Acylphosphatase minibinder: design notes

The target is a bacterial acylphosphatase, possibly one domain of a longer protein.

Target sequence: MLIARHYVIAGRVQGVGFRYFVEGAAAREGVHGWVRNLPDGRVEAHIEGDADAVERVEAALRRGPSSSRVEDVVVDEQRPTGRPTGFTIR

Starting binder, 87 residues: EKRREYSEEEREELRRIVIRLFNAVKLFARSRDERRMKILTDMIFDLMKELKELGFSDEEIDRAMKRVKREDRESSSSSSSSSSKKQ

Folding the sequences together gives this model.
């Protein structure tokens, strides 16, 4: 089942390699989309792919490595595009 | 914050560390072993810490990562006839 989700992630998540962590997890699970730093210190992401793969990436970003601290994750469901765009850092 | 101008030595150091960062992310993306994945994610954050302590911005690091990624793809698909051979 193809799903898409939009994330806004708050905490100690910028300048600590969090976006590269997400990129690596997305590549491993075969999901598409992007991740970027927001000017207010949060991280924004769009993740699209098979539902199980998206869930595994989401679980990874909620846990985060110990050098980061994920304090809040706002999730919005989106209509999937179905396009195999790859995953990029913006 | 505008892009700063970096010396040749600073650009070389950035490149050396970013190559290691790129390889850590690449290996993490290919790993299915949880212990190895943890080691690699710790390495990614340690390398980012090193880069930030040296004064590189996220934008400069991102640009360097994109360059290294492009160069890696080109070298793995190159057939040799245009320029240097491995010898």
């Amino acid at each position: 089942m193809l799903i898409a989700r939009h994330y806004v992630i708050a905490g100690r998540v910028q300048g600590v390699g969090f976006r590269y962590f997400v990129e690596g997890a997305a590549a491993r699970e075969g999901v598409h989309g992007w991740v970027r730093n927001l000017p207010d210190g949060r991280v924004e992401a769009h993740i699209e792919g098979d539902a199980d793969a998206v869930e595994r990436v989401e679980a990874a970003l909620r846990r985060g490595p110990s050098s980061s601290r994920v304090e809040d994750v706002v999730v919005d469901e989106q209509r999937p595009t179905g396009r195999p765009t790859g995953f990029t850092i913006r | 914050e505008k892009r700063r101008e970096y010396s040749e030595e600073e650009r070389e150091e950035l490149r050396r560390i970013v190559i290691r960062l790129f390889n850590a992310v690449k290996l993490f993306a290919r790993s299915r072993d949880e212990r190895r994945m943890k080691i690699l994610t710790d390495m990614i954050f340690d390398l980012m810490k090193e880069l930030k302590e040296l004064g590189f911005s996220d934008e400069e690091i991102d640009r360097a990562m994109k360059r290294v990624k492009r160069e890696d793809r080109e070298s793995s698909s190159s057939s040799s006839s245009s320029s240097s051979k491995k010898q």

Nothing described here has been made or tested in a laboratory: the structures and the binding outcomes alike are computed predictions.

1. The first design combines S31T + F45S in the binder. S31, in the loop between the first two helices, sits only at the edge of target R28, while F45, on the second helix, lies against target V16 and S67. The pair is predicted to boost binding, so both replacements are carried forward and this design becomes the incumbent. T31 now forms a hydrogen bond to R28 through its own backbone, and the S45 side chain hydrogen-bonds to the backbone of S66 and S67 and to the S67 side chain. A small polar residue probably suits this serine-rich loop better than an aromatic ring, though the two changes are not separated.

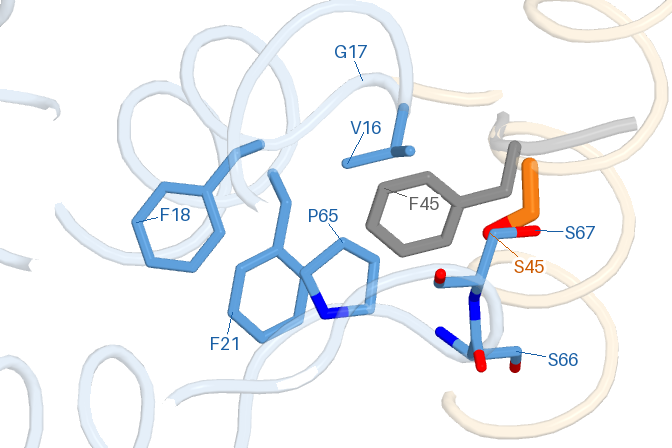
F45S in close-up, with the old side chain in gray, the new one in orange and target residues including V16, P65, S66 and S67 in blue. Dashes in these pictures mark polar contacts in a single prediction; the text goes by what most predictions agree on, which may be fewer bonds.

2. The next design carries A29R + S45E. On the binder's first helix, A29 rests against target G24; S45 holds the hydrogen bonds to S66 and S67 just described. Against the incumbent, predicted affinity decreases, and the incumbent stays. This happens despite new contacts: R29 forms a salt bridge with target E23 and reaches A27, while E45 keeps hydrogen bonds to the serines and adds contact with P65. Elsewhere, binder R32 loses its salt bridge with target E29 and F28 loses its contact with A25. Those losses may outweigh the gains.

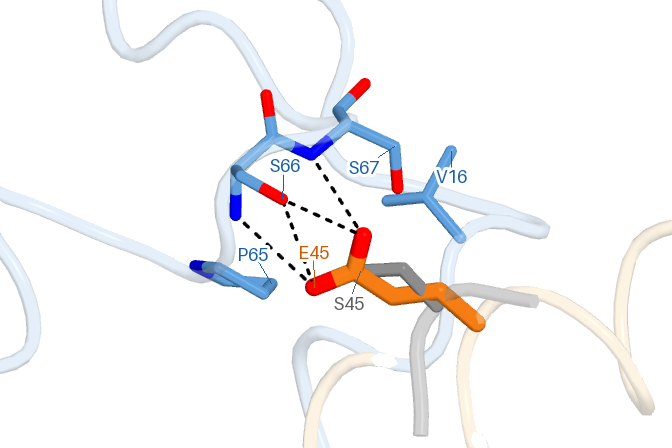
S45E in close-up, beside target V16, P65, S66 and S67.

3. Here the replacements are R32Q + M65F. Binder R32, in the first loop, lies along target R28 and forms a salt bridge with E29, although it also sits near the like-charged R56. M65, on the third helix, covers target Y20. The pair is computed to be strongly unfavorable, and the incumbent is kept. F65 still covers Y20, but Q32 only grazes R28, and binder I61 loses its own contact with Y20. Glutamine carries no charge to pair with E29, which is a plausible part of the drop; the share due to M65F is unknown.

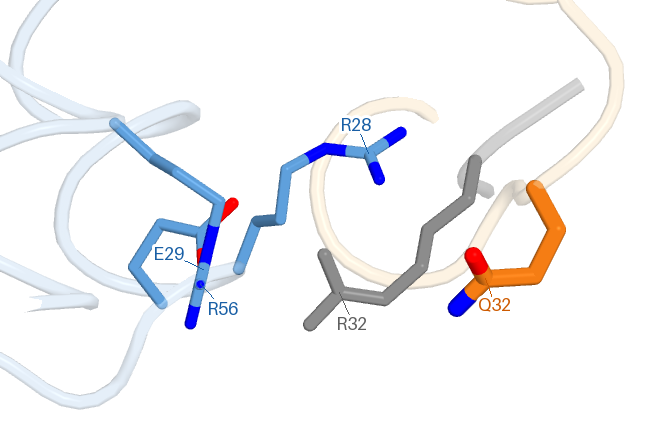
R32Q in close-up, beside target R28, E29 and R56.

4. This design tests F28Q + D62E. F28, on the binder's first helix, lies against target F21, G24, A25 and the side chain of R28, and its backbone hydrogen-bonds to R28. D62, on the third helix, forms a salt bridge with target R19 and a hydrogen bond to Y20. Together the replacements are predicted to be highly deleterious, so neither is kept. Q28 retains the backbone bond and its side chain reaches the backbone of Y20, but the broad nonpolar contact is gone. E62 keeps R19 and loses Y20. Swapping an aromatic ring for a polar chain probably costs burial against F21 and its neighbors.

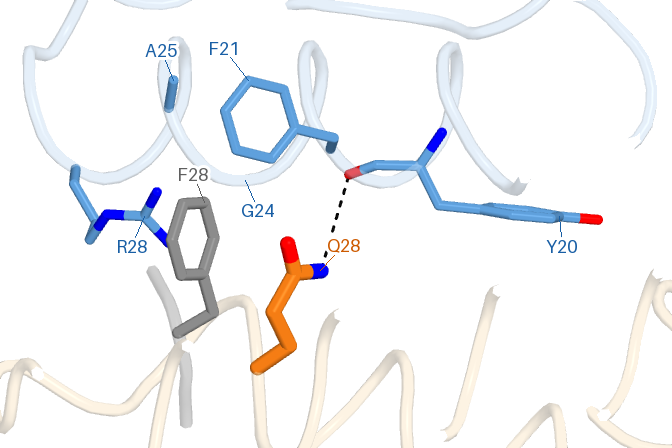
F28Q in close-up, beside target Y20, F21, G24, A25 and R28.

5. M48L + K69N comes next. M48, on the binder's second helix, spans target G15, V16, G17 and Y20; K69, on the third, forms a salt bridge with E23. Predicted affinity falls sharply relative to the incumbent, which remains in place. L48 touches only Y20, and N69 makes no lasting contact with the target. Binder L21 also loses Y20, and F28 loses A25. The missing positive charge opposite E23 is one likely contributor, but the design cannot divide the loss between its two replacements.

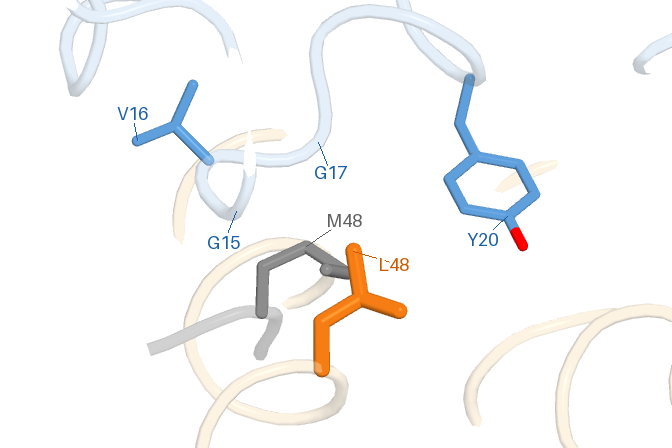
M48L in close-up, beside target G15, V16, G17 and Y20.

6. The replacements are T41Y + D62L. T41, on the binder's second helix, sits against target F21, and D62 again provides the salt bridge with R19 and the hydrogen bond to Y20. The combination is computed to be severely unfavorable, and the incumbent stands. The modelled complex does not settle into a trustworthy arrangement, so no new contacts can be read from it. Leucine cannot pair with the charge on R19, which may explain part of the result; the effect of the larger residue at 41 remains unresolved.

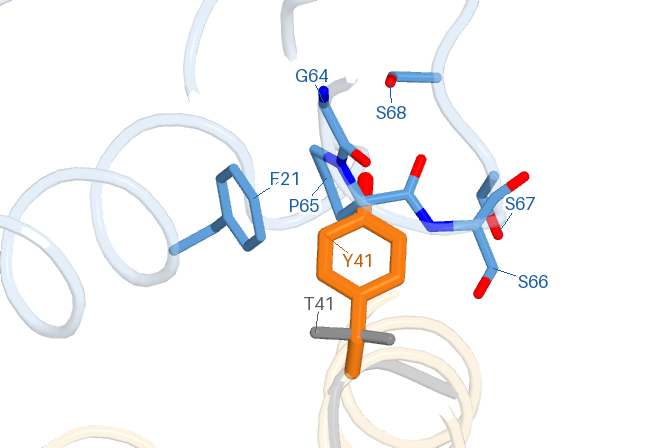
T41Y laid onto the earlier design's pose, beside target F21, P65, S66 and S67.

7. This design brings together S45A + I61L. S45 supplies the side-chain hydrogen bonds to S66 and S67, while I61, on the binder's third helix, covers target Y20. The pair is predicted to diminish binding, and the incumbent does not change. L61 still covers Y20, whereas A45 sits only at the margin of V16 and S67 and forms no hydrogen bond. Since alanine is as small as serine but lacks its hydroxyl, the lost polar contacts are the likelier cause, though I61L cannot be excluded.

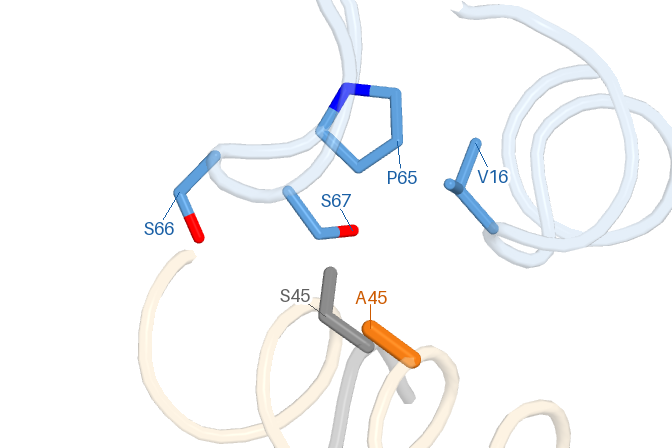
S45A in close-up, beside target V16, P65, S66 and S67.

8. T31K + D62W alters the first loop and the third helix. T31 contributes a backbone hydrogen bond to target R28, and D62 engages R19 and Y20. Predicted affinity decreases by a large margin, leaving the incumbent as it was. Once more the model gives no dependable pose, so the fate of individual contacts is unknown. A plausible reason is charge: K31 places a positive group near the positive R28, and W62 removes the negative group facing R19.

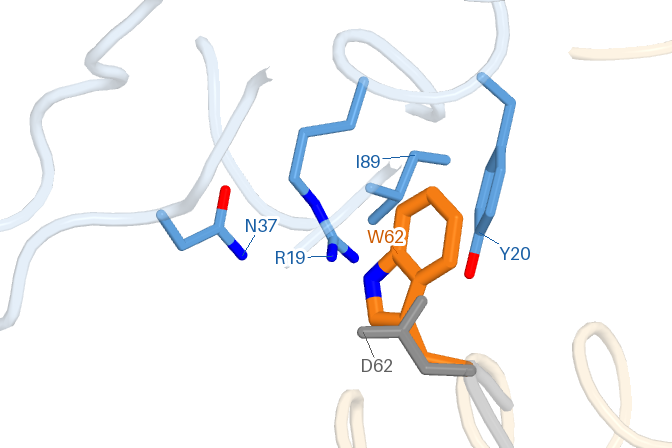
D62W laid onto the earlier design's pose, beside target R19, Y20, N37 and I89.

9. In this design, A29L + T41F enlarges two side chains. Binder A29 rests against target G24, and T41 against F21. The result is predicted to be strongly deleterious, and both replacements are dropped. L29 now leans on E23 instead of G24, while F41 spreads over G17, F21 and P65. Binder M37 gains R28, but R32 loses its salt bridge with E29 and F28 loses A25. The added bulk may come at the expense of these neighboring contacts, although either replacement could be responsible.

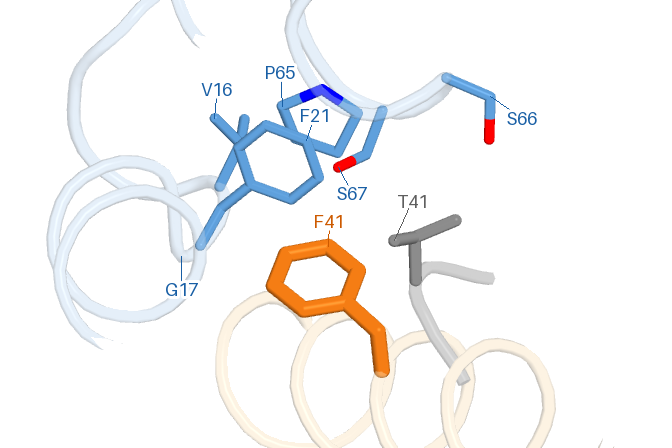
T41F in close-up, beside target G17, F21, P65 and S66.

10. L21M + K69H follows. L21, on the binder's first helix, covers target Y20, and K69 forms the salt bridge with E23. The pair is computed to be unfavorable against the incumbent, which is retained. M21 still covers Y20, and H69 makes a hydrogen bond to E23 in place of the salt bridge. The S45 side chain also trades the backbone of S67 for that of V16. Histidine is mostly uncharged at neutral pH, so it probably answers E23 less well than lysine does; a contribution from L21M remains possible.

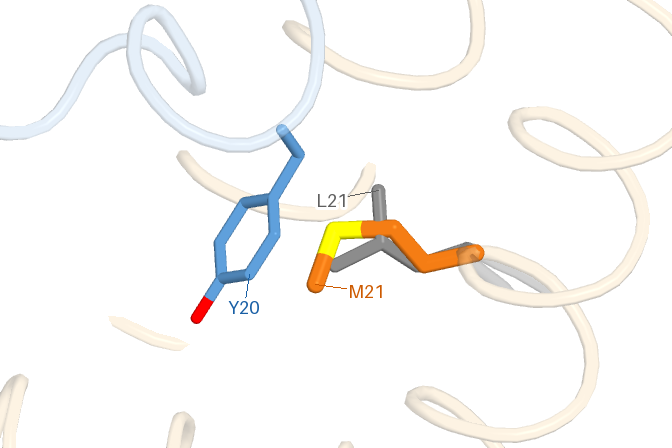
L21M in close-up, beside target Y20.

11. The replacements here are M37N + D62Q. M37, on the binder's second helix, makes only marginal contact with target R28; D62 holds R19 by a salt bridge and Y20 by a hydrogen bond. Binding is predicted to weaken, and the incumbent stays. N37 remains marginal. Q62 hydrogen-bonds to R19 and gains contact with I89, but no longer reaches Y20. An uncharged side chain can still bond to R19 without offering the opposite charge, which may account for some of the decline.

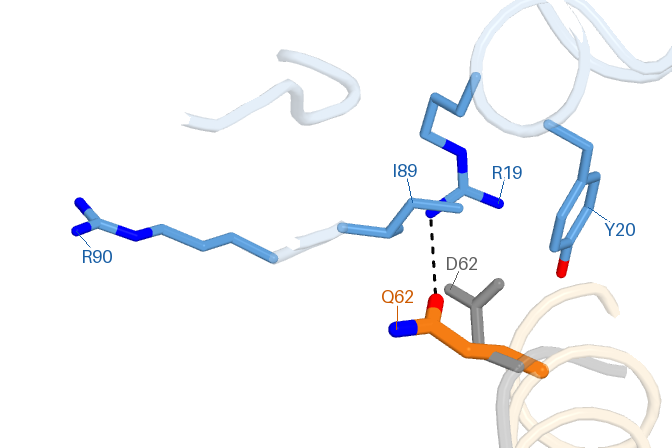
D62Q in close-up, beside target R19, Y20, I89 and R90.

12. F28Q returns, now as F28Q + D42Y. F28 provides the nonpolar contact with F21, G24, A25 and R28, and D42, on the binder's second helix, hydrogen-bonds to target S66. The design is predicted to be far less favorable than the incumbent, so neither replacement is carried forward. Q28 keeps only its backbone bond to R28, and Y42 scarcely meets S66. L21 also loses Y20, and S45 loses the backbone of S67. The absent aromatic contact at 28 is again a likely factor, but D42Y removes a polar contact at the same time.

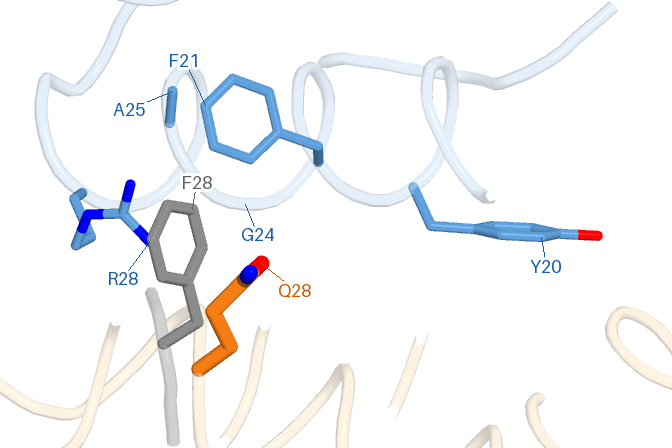
F28Q, from the design that also carries D42Y, beside target Y20, F21, G24, A25 and R28.

13. This design uses M48A + K66R. M48 spans target G15, V16, G17 and Y20, whereas K66, on the binder's third helix, only skirts I89. The combination is predicted to be neutral, about level with the incumbent, which is therefore kept. A48 touches only V16, and R66 makes no lasting contact. In compensation, binder D58 gains a salt bridge with R19, and the S45 side chain reaches the backbone of V16. These new polar contacts may offset the lost methionine surface.

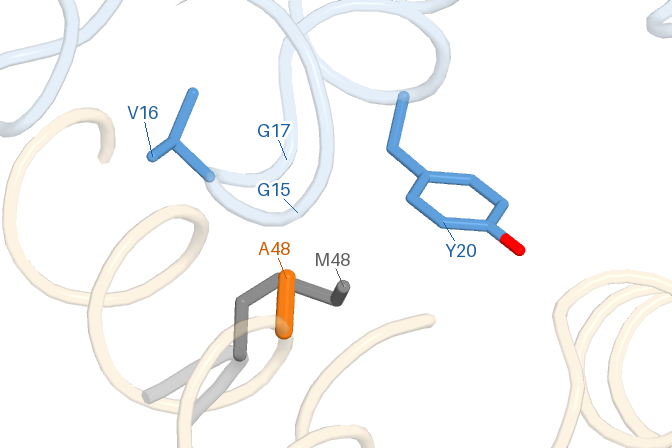
M48A in close-up, beside target G15, V16, G17 and Y20.

14. T41I + K52R changes two positions on the binder's second helix. T41 sits against target F21, while K52 lies just within reach of G15. Predicted affinity decreases, and the incumbent remains. Yet both new residues make more contact: I41 touches F21, P65 and S66, and R52 rests firmly against G15. The contacts do not explain the decline, nor do they show which replacement causes it.

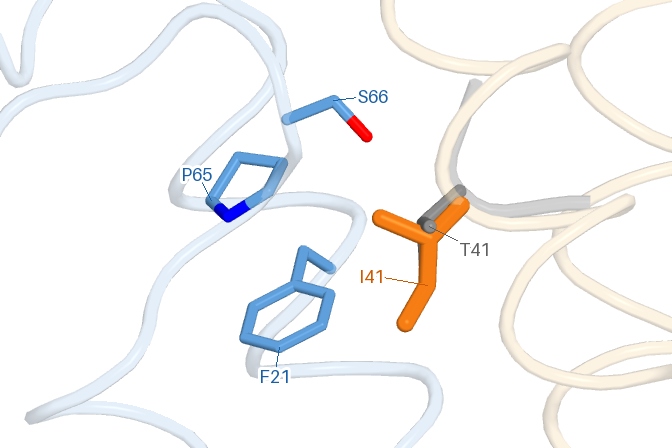
T41I in close-up, beside target F21, P65 and S66.

15. D58E + D62E lengthens two acidic side chains on the binder's third helix. D58 hydrogen-bonds to target N37, and D62 contacts R19 and Y20. The pair is computed to be very unfavorable, so both aspartates stay in the incumbent. E58 and E62 each form a salt bridge with R19, but the bonds to N37 and Y20 are lost. Binder I61 also loses Y20, and S45 loses the backbone of S67. Charge is preserved throughout, so the extra length is the likely difficulty.

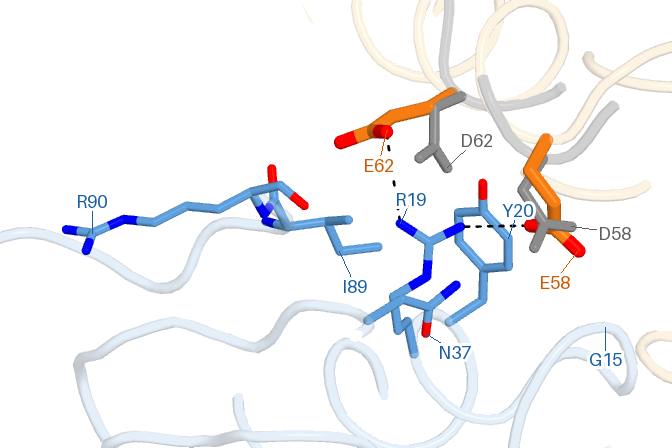
D58E and D62E in close-up, beside target R19, Y20, N37 and I89.

16. The next pair is V25M + M37Q. V25, on the binder's first helix, makes slight contact with target Y20 and G24; M37 is similarly marginal at R28. Together they are predicted to be markedly deleterious, and the incumbent is unchanged. M25 makes fuller contact with Y20 and E23, while Q37 remains marginal. Binder A29 moves from G24 to A27, and S45 exchanges the backbone of S67 for that of V16. These shifts do not clearly account for so large a loss.

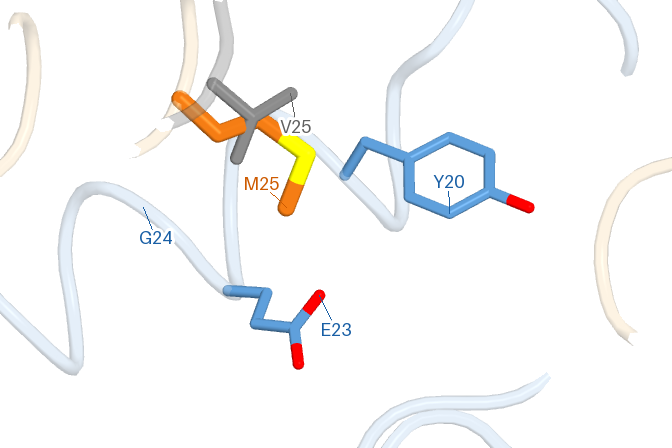
V25M in close-up, beside target Y20, E23 and G24.

17. K52H + K66I replaces two lysines that have only peripheral contact with the target, K52 at G15 and K66 at I89. Against the incumbent, the design is predicted to diminish binding, and neither replacement is retained. H52 settles against G15, but I66 has no lasting contact. The small change in contacts gives no firm reason for the result.

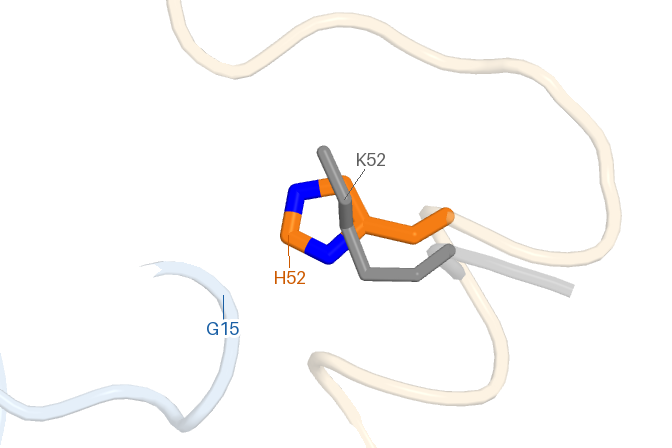
K52H in close-up, beside target G15.

18. Now M37F + K69Q is tried. M37 lies at the fringe of target R28, and K69 forms the salt bridge with E23. Predicted affinity drops heavily, and the incumbent holds its place. F37 reaches F21 and R63, and binder E34 gains a salt bridge with R63, but Q69 makes no lasting contact and the backbone bond from F28 to R28 disappears. Losing the positive charge opposite E23 probably matters, though the disturbance around F37 may matter too.

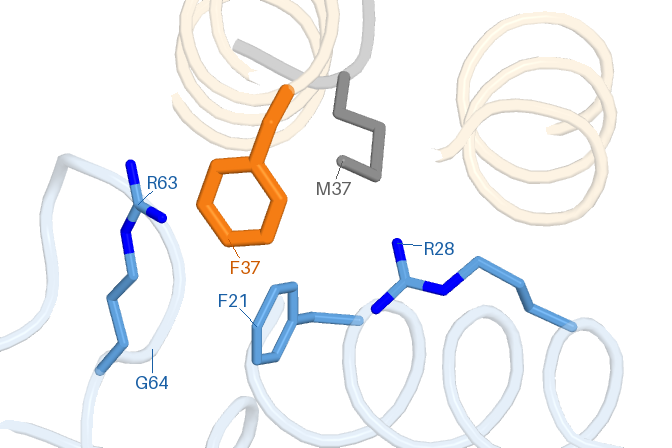
M37F in close-up, beside target F21, R28, R63 and G64.

19. T41A + K52Y returns to two second-helix positions. T41 sits against target F21, and K52 only approaches G15. The combination is predicted to be beneficial, so both replacements are carried forward and the design becomes the new incumbent. A41 still meets F21, and Y52 rests against G15. M37 gains R28, K38 gains a hydrogen bond to S66, and the S45 side chain reaches the backbone of V16; in exchange, S45 loses the backbone of S67, M48 loses V16 and I61 loses Y20. The smaller residue at 41 may leave room for this rearrangement, but the contribution of Y52 is not isolated.

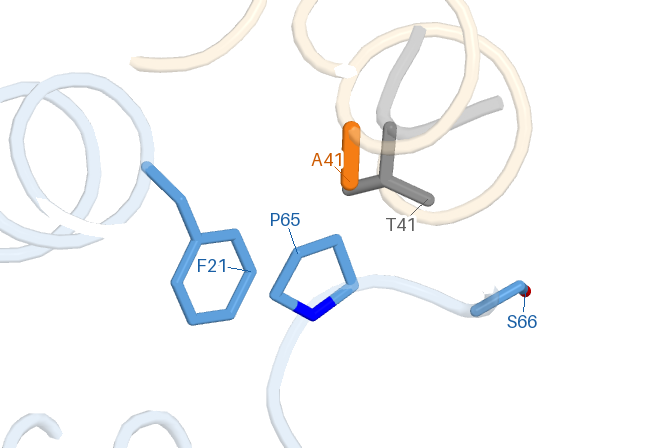
T41A in close-up, beside target F21, P65 and S66.

The overall best is this last incumbent, which carries S31T, F45S, T41A and K52Y and has a much higher predicted affinity than the starting design.

Final binder: EKRREYSEEEREELRRIVIRLFNAVKLFARTRDERRMKILADMISDLMKELYELGFSDEEIDRAMKRVKREDRESSSSSSSSSSKKQ

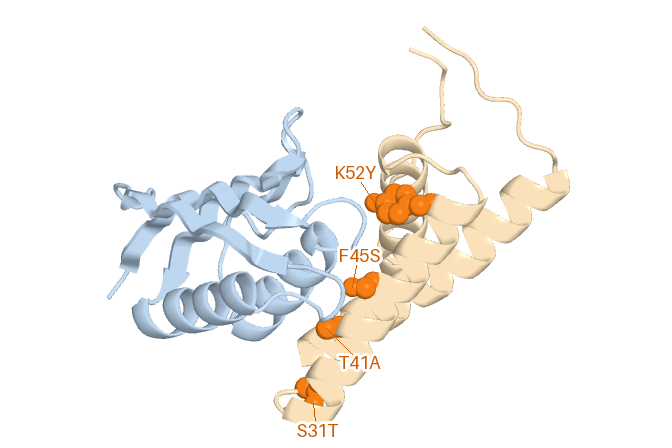
The whole final complex, with the target in pale blue, the binder in pale orange and the side chains that differ from the start as orange spheres.

What this target wants from a binder

The predictions favor a nonpolar patch on the binder facing target Y20, F21, G24 and A25, framed by well-placed charges. F28 is its clearest member: both designs with glutamine there fare much worse, although each also changes another contact residue. L21 and M65 cover Y20 in the final design, and the replacements tried at either position come with losses, never in isolation. At 29, beside G24, small alanine is favored over arginine or leucine, with the same caution about paired changes.

Charge needs the right partner and, apparently, the right length. D62 meets both R19 and Y20; glutamate, glutamine, leucine and tryptophan all appear in weaker predicted designs. K69 suits E23, while asparagine, glutamine and histidine accompany losses. R32 is worth keeping opposite E29, even with R56 nearby.

Near the loop of P65, S66 and S67, the predictions favor a small hydroxyl-bearing residue at 45 and a compact one at 41. Serine at 45 is preferred over alanine and glutamate, and D42 adds a polar contact with S66. At 41, alanine appears in the best design, whereas isoleucine, phenylalanine and tyrosine appear in poorer ones.

Contact alone is an unreliable guide. Arginine, histidine and tyrosine at 52 all rest against G15, yet only the tyrosine design improves, and it also carries T41A. M48 can become alanine, alongside K66R, with little predicted change. The main things to avoid are a polar residue at 28, lost or mismatched charge at 62 and 69, and bulk at 29 and 41. Because every design changes two residues at once, these remain predicted preferences; single replacements would be needed to separate them.